Nanobody edits against a Fusobacterium ASCH domain-containing protein

Target, the ASCH domain-containing protein: MENTKVKGLLLSWKPEVSVWDYEKVYSDIQNGKKVKTIGWRTRALQEVKIGMEVFIMKLGEEPKGIIAHGHVVKGPYLENETYYVDIEFDSIQNTNNEKEIISLAELKNKFKSKTWDSQGDAVGSYIDETILPELKEMWDELVKKDK

Starting nanobody: EVQLLESGGGLVQAGDSLRLSCAASGRTSNIYAVGWFRQAPGKEREFVAAINWSGGTTYYADSVKGRFTISRDNAKNTVYLQMNSLKPEDTAIYYCAARTSRRVVPIKDASLYAYWGQGTQVTVSS

The predicted pose of the binder on its target:
Amino acid sequence: MENTKVKGLLLSWKPEVSVWDYEKVYSDIQNGKKVKTIGWRTRALQEVKIGMEVFIMKLGEEPKGIIAHGHVVKGPYLENETYYVDIEFDSIQNTNNEKEIISLAELKNKFKSKTWDSQGDAVGSYIDETILPELKEMWDELVKKDK
Amino acid sequence: EVQLLESGGGLVQAGDSLRLSCAASGRTSNIYAVGWFRQAPGKEREFVAAINWSGGTTYYADSVKGRFTISRDNAKNTVYLQMNSLKPEDTAIYYCAARTSRRVVPIKDASLYAYWGQGTQVTVSS
Repeated sequence: MENTKVKGLLLSWKPEVSVWDYEKVYSDIQNGKKVKTIGWRTRALQEVKIGMEVFIMKLGEEPKGIIAHGHVVKGPYLENETYYVDIEFDSIQNTNNEKEIISLAELKNKFKSKTWDSQGDAVGSYIDETILPELKEMWDELVKKDK
Repeated sequence: EVQLLESGGGLVQAGDSLRLSCAASGRTSNIYAVGWFRQAPGKEREFVAAINWSGGTTYYADSVKGRFTISRDNAKNTVYLQMNSLKPEDTAIYYCAARTSRRVVPIKDASLYAYWGQGTQVTVSS
């Protein structure tokens, strides 16, 4: 059996709590650019490594769900007692269109073993190997439909 | 370098209104957000409100929602905090702060605000 222990990283964004240049990332990706966000705050996650897949969960006001995908390009690194990762995004969806995201309700219904909506600003968690392949397939199908 | 100058503090009675101003000067094109923090005697400094410079999005602490309004005058590089329905527990030194960091962290995290004003006293008597 080939390596089956590949993890992903789930990061959260509440627009009413944390400032993220979402509009610029969205615009750049729509224009065919690969886009990097430098300094996404995480908790201490020692298994994070370059190339790890990242999903961004939008929380706060509706709609809630996974809105973006990318991978770690740097980190985890410590600055002034705070951990960060740098992310290169390859796909991002319109946060106001529930049909363009993987809803929080769908995630909770389909993957009951993981908590998807932990409280705390910019909380990071792993997406374990039993979930990640199917989640990526769901995302890829969603992104393909919008093209 | 960014310089911040607060004004508008004073002594008022409960139920009154005050408007605080924060005038920004220097390299103001680097500002990402401006926030108001306050510190009462013997207490930790706490977040009050903030405004994102590019999109104008506003943020409020739960204790002031519905009573305080933050706004910006682009022409004057000035941020205002309109404080209505003031309560004795609003008594504090109010600090304006500017954030140039674009890192993805909570807006209330004071460690990302590199520039601070000297503060202005607001006292609300019963």

The target's site comprised a loop from Pro15 to Asp21, a strand from Thr37 to Arg41, and a patch around Tyr77, Glu79 and Tyr84. The nanobody met it mainly through CDR3, assisted by Tyr32 in CDR1 and Tyr59 in CDR2. Numbering is sequential along each chain, with no antibody scheme. All structures and outcomes here were computed, and experiments might show something different.

1. Leucine in place of Tyr32, arginine in place of Tyr59 and leucine in place of Val104 gave a large predicted loss. Tyr32 had hydrogen-bonded to the target's Asp21, which leucine's side chain cannot do, and Tyr59 had covered target Glu16, Val17 and Val19. Val104 had rested against target Trp20 and Trp40, its backbone bonded to Gly39 and Arg41. No reliable complex emerged, so the starting design remained the incumbent.

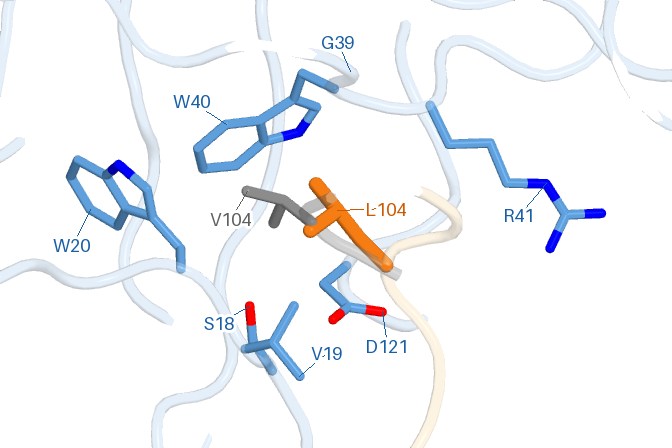
Leucine in place of Val104 near target Trp20, Gly39, Trp40 and Arg41, with the old side chain gray, the new one orange and target residues blue. Dashes in these pictures mark polar contacts in a single prediction; the text follows the consensus of the predictions, so the two can differ.

2. With tyrosine in place of Pro106 and isoleucine in place of Lys108, predicted affinity was far lower. In CDR3, Pro106 had touched the target's Val17, while Lys108 had no consistent partner. A bulky aromatic ring may have crowded the site, but the candidate's placement was too uncertain to tell.

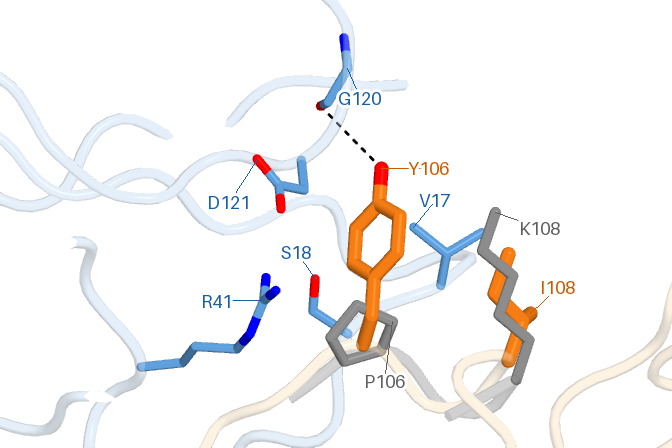
Tyrosine in place of Pro106 and isoleucine in place of Lys108, near target Val17, Arg41 and Asp121.

3. Isoleucine in place of Tyr59, isoleucine in place of Val105 and lysine in place of Leu112 brought a steep predicted loss. Tyr59's broad ring had lain on the target loop, Val105 against target Arg41, and Leu112 at the fringe of target Tyr84. Isoleucine offers no flat face to replace a ring, though without a dependable model no single edit could be blamed.

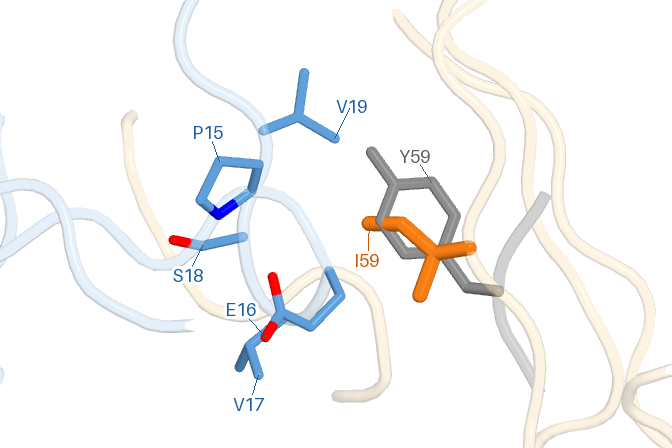
Isoleucine in place of Tyr59, beside target Glu16, Val17 and Val19.

4. Predicted affinity fell sharply with asparagine in place of Arg102, phenylalanine in place of Val104 and asparagine in place of Asp109. Arg102 had formed a salt bridge with the target's Asp21, and Asp109 had grazed target Arg41. The candidate, which could not be placed with confidence, neutralized both binder charges and put a large ring where valine had fitted against the target's tryptophans.

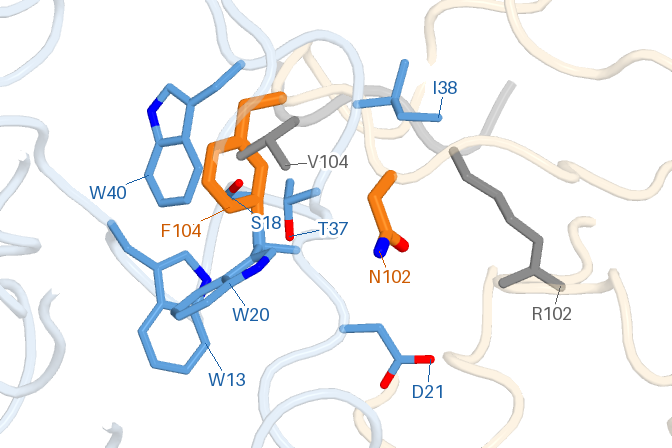
Phenylalanine in place of Val104 and asparagine in place of Arg102, near target Trp20, Asp21 and Trp40.

5. Phenylalanine in place of Arg103, isoleucine in place of Pro106 and histidine in place of Asp109 produced a large predicted loss. Arg103 had lain against the target's Gly39 and Tyr84, hydrogen-bonded to Tyr77 and formed a salt bridge with Glu79. Phenylalanine can supply packing but neither polar interaction. The binding geometry was unresolved, leaving the other edits' roles unknown.

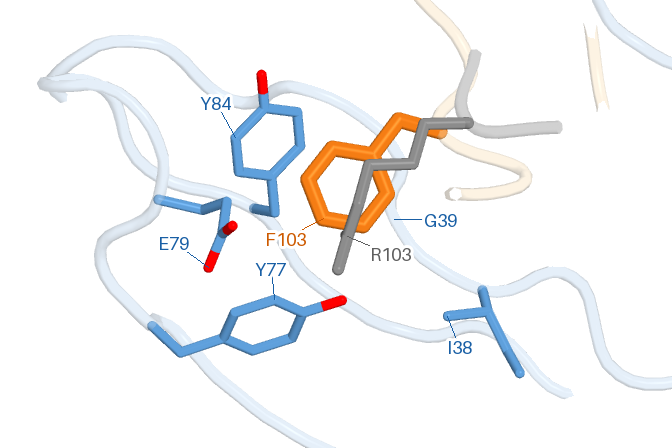
Phenylalanine in place of Arg103, near target Tyr77, Glu79 and Tyr84.

6. For tryptophan in place of Tyr59, lysine in place of Arg102 and aspartate in place of Pro106, predicted affinity was much lower. Lysine kept the charge that had paired with the target's Asp21, but lacked arginine's reach and forked tip. Aspartate put a charge where proline had met nonpolar target Val17, and tryptophan enlarged the CDR2 ring. No trustworthy arrangement was found to distinguish these possible causes.

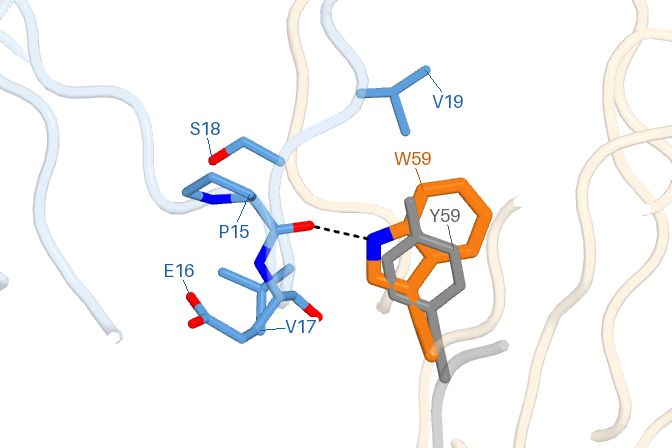
Tryptophan in place of Tyr59, beside target Glu16, Val17 and Val19.

7. Tyrosine in place of Arg103, threonine in place of Val105 and glutamate in place of Ala110 gave a predicted gain. Tyr103 gave up the salt bridge and the bond to target Tyr77, but hydrogen-bonded to Glu79 and lay against Ile38, Gly39, Glu79 and Tyr84. Thr105 kept contact with target Arg41, added Tyr84 and made a new backbone hydrogen bond with Val19. Glu110 had no consistent partner. The added contacts plausibly outweighed the losses, which included Tyr59's contact with target Val19 and Pro106's with target Val17. This candidate became the incumbent.

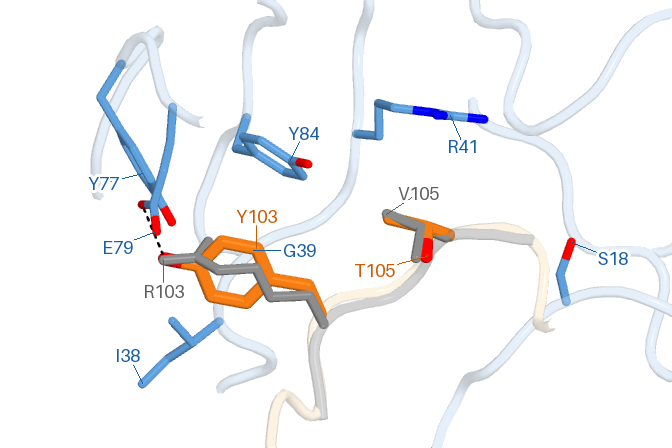
Tyrosine in place of Arg103 and threonine in place of Val105, near target Ile38, Arg41, Glu79 and Tyr84.

8. Predicted affinity was higher with isoleucine in place of Val34, isoleucine in place of Thr100 and leucine in place of Pro106. Proline had by then been resting on the target's Arg41, whereas leucine reached target Val17 and Asp121. Its longer nonpolar side chain probably suited Val17. Neither isoleucine, in CDR1 or CDR3, engaged the target consistently, but indirect effects could not be excluded. All three edits were carried forward.

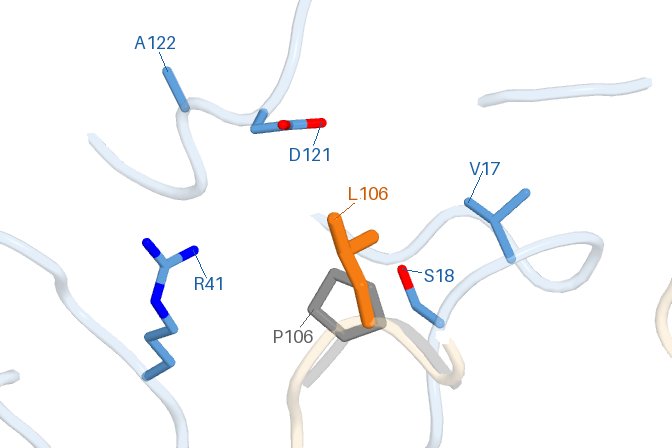
Leucine in place of Pro106, near target Val17, Arg41 and Asp121.

9. Leucine in place of Tyr103 together with leucine in place of Val104 led to a large predicted loss. The first removed the ring and hydroxyl that had engaged the target's Glu79. The second lengthened the side chain beside target Trp20 and Trp40, perhaps disturbing the backbone pairing with Gly39 and Arg41. No convincing complex was available to check this.

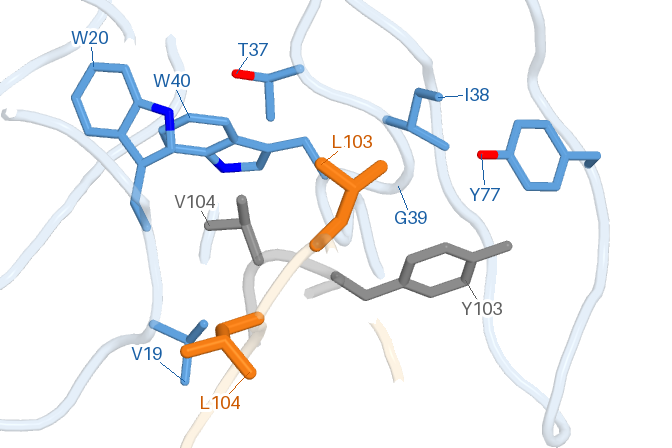
Leucines in place of Tyr103 and Val104, laid onto the earlier design's pose near target Trp20, Ile38, Gly39 and Trp40.

10. With threonine in place of Arg102 and phenylalanine in place of Tyr103, the predicted loss was large. Phe103 retained tyrosine's packing against the target's Ile38, Gly39, Glu79 and Tyr84, but lacked its hydrogen bond to Glu79. Thr102 only brushed target Ile38, and the salt bridge to Asp21 was gone. Packing alone seemed insufficient, although the costs of the missing polar links could not be separated.

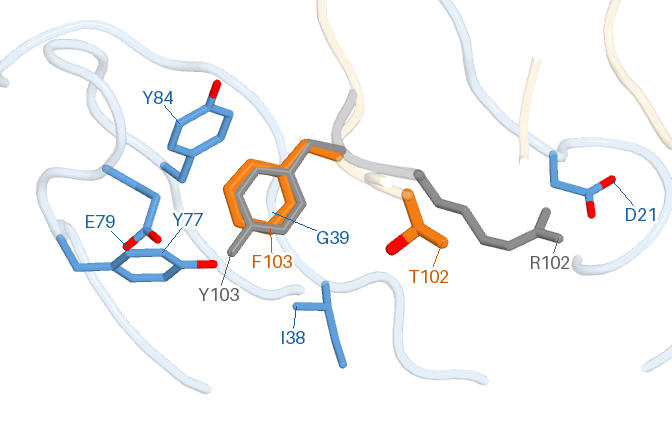
Phenylalanine in place of Tyr103 and threonine in place of Arg102, near target Asp21, Ile38 and Glu79.

11. Methionine in place of Tyr32, arginine in place of Tyr103 and asparagine in place of Val104 left predicted affinity far lower. Methionine lacked the hydroxyl for the target's Asp21, and asparagine brought a polar amide to a spot lined by target tryptophans. Since Arg103 had been compatible with the starting complex, the other edits were likelier reasons why this one could not be modelled reliably.

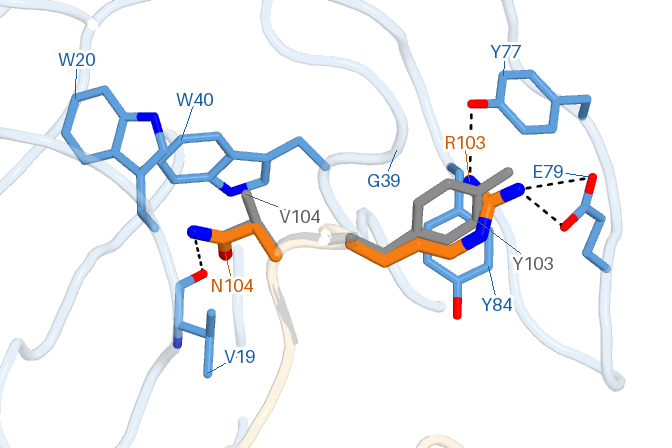
Asparagine in place of Val104 and arginine in place of Tyr103, near target Trp20, Trp40 and Glu79.

12. Aspartate in place of Tyr103, isoleucine in place of Val104 and lysine in place of Ile107 caused a heavy predicted loss. Aspartate risked repelling the target's Glu79, and isoleucine added bulk beside target Trp20 and Trp40. Ile107 had bonded through its backbone to target Val17 and nestled against Val17 and Val19, an unpromising surface for a charge. The candidate's position remained uncertain, so these were only inferences.

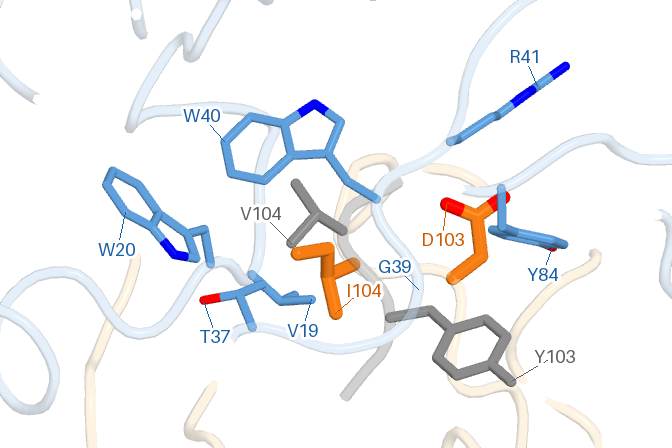
Isoleucine in place of Val104 and aspartate in place of Tyr103, near target Trp20, Trp40 and Tyr84.

13. Leucine in place of Asn52 and serine in place of Lys108 yielded a predicted gain. In CDR2, Leu52 lightly touched the target's Val19, where asparagine had made no lasting contact. Tyr59 regained its contact with that valine, while the binder's Arg99 lost its own. Ser108, like the lysine, had no regular partner. More nonpolar surroundings for Val19 may have helped, but these small shifts did not fully explain the result. Both edits entered the incumbent.

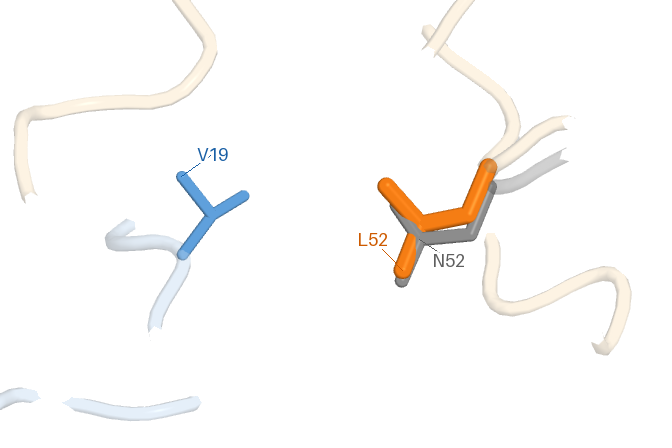
Leucine in place of Asn52, beside target Val19.

14. Predicted affinity was much lower with lysine in place of Tyr103, isoleucine in place of Thr105 and glycine in place of Leu106. Lysine could in principle pair with the target's Glu79, but offered no ring. Isoleucine enlarged a residue whose backbone had bonded to target Val19, and glycine removed the side chain touching target Val17, possibly loosening CDR3. No well-defined complex resulted.

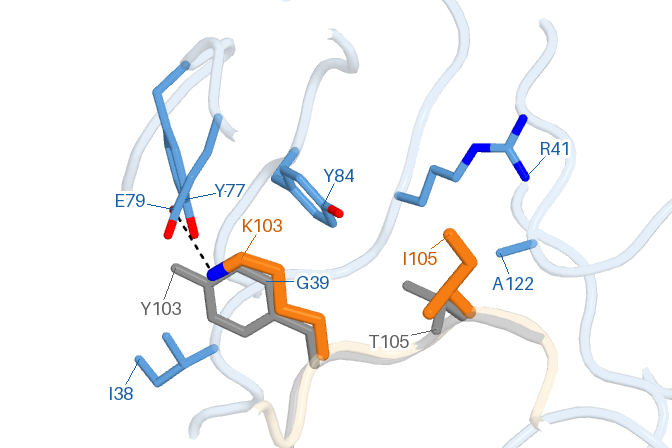
Lysine in place of Tyr103 and isoleucine in place of Thr105, near target Arg41, Glu79 and Tyr84.

15. Asparagine in place of Tyr59 and lysine in place of Arg102 gave a large predicted loss. Asn59 hydrogen-bonded to the backbone of target Pro15 and Glu16, but lost tyrosine's packing on Glu16 and Val19. Lys102 merely skimmed target Ile38 and formed no salt bridge with Asp21, and the binder's Tyr32 also lost its bond to that aspartate. Positive charge alone apparently could not stand in for arginine.

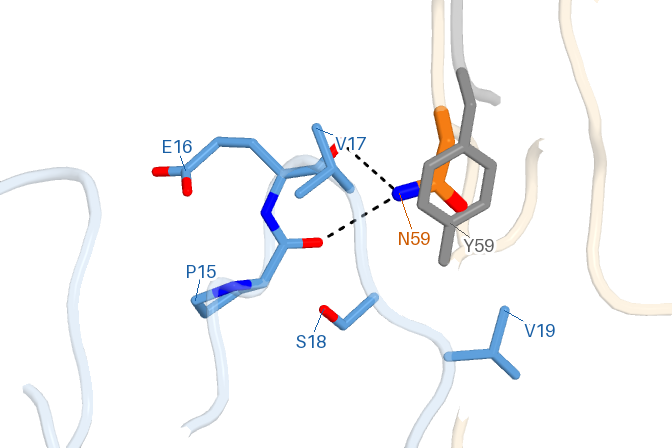
Asparagine in place of Tyr59, near target Pro15, Glu16 and Val19.

16. Proline in place of Leu52, valine in place of Leu106 and alanine in place of Ser111 resulted in a predicted loss. Pro52 and Tyr59 both lacked the earlier contacts with the target's Val19, and the shorter Val106 touched target Asp121 instead of Val17. Ala111 sat more firmly against target Asn80 than serine had, which seemingly did not repay the reduced cover on those valines. The incumbent stood.

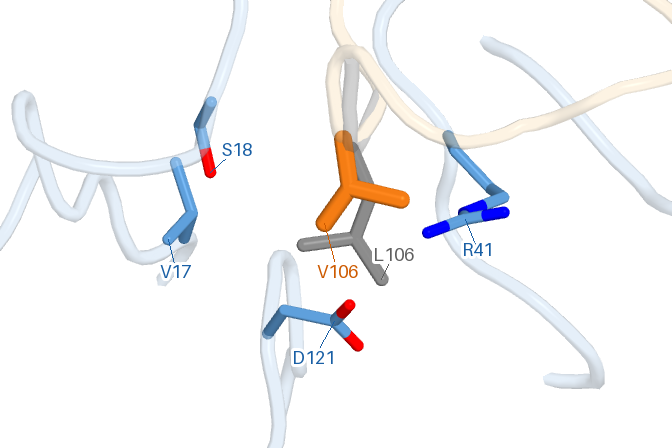
Valine in place of Leu106, near target Val17, Arg41 and Asp121.

The best design was candidate 13, combining the edits of candidates 7, 8 and 13. Its interface was confidently modelled, and its predicted affinity was far higher than the starting design's.

Final nanobody: EVQLLESGGGLVQAGDSLRLSCAASGRTSNIYAIGWFRQAPGKEREFVAAILWSGGTTYYADSVKGRFTISRDNAKNTVYLQMNSLKPEDTAIYYCAARISRYVTLISDESLYAYWGQGTQVTVSS

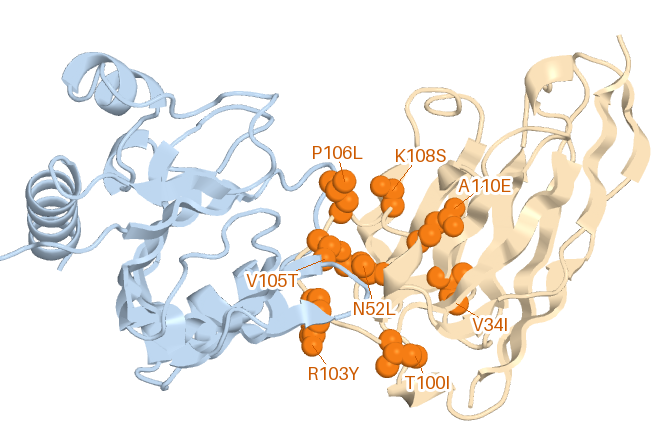
The whole final complex, with the target pale blue, the binder pale orange and side chains that differ from the start as orange spheres.

The predictions favored a CDR3 whose backbone paired with the target at binder positions 104, 105 and 107. They favored compact valine at 104 against target Trp20 and Trp40, threonine at 105 beside target Arg41, and tyrosine at 103, offering both a ring and a hydrogen bond to target Glu79. The target's Asp21 was best served by the binder's Arg102 and Tyr32, and its Val17 and Val19 by nonpolar cover from the binder's Leu106, Ile107, Tyr59 and perhaps Leu52. They argued against larger or polar residues at 104, replacing Arg102 even with lysine, removing the hydroxyls at 32 and 103, and putting charges against the target's valines. Because every candidate combined edits, these preferences remained inferences about individual positions.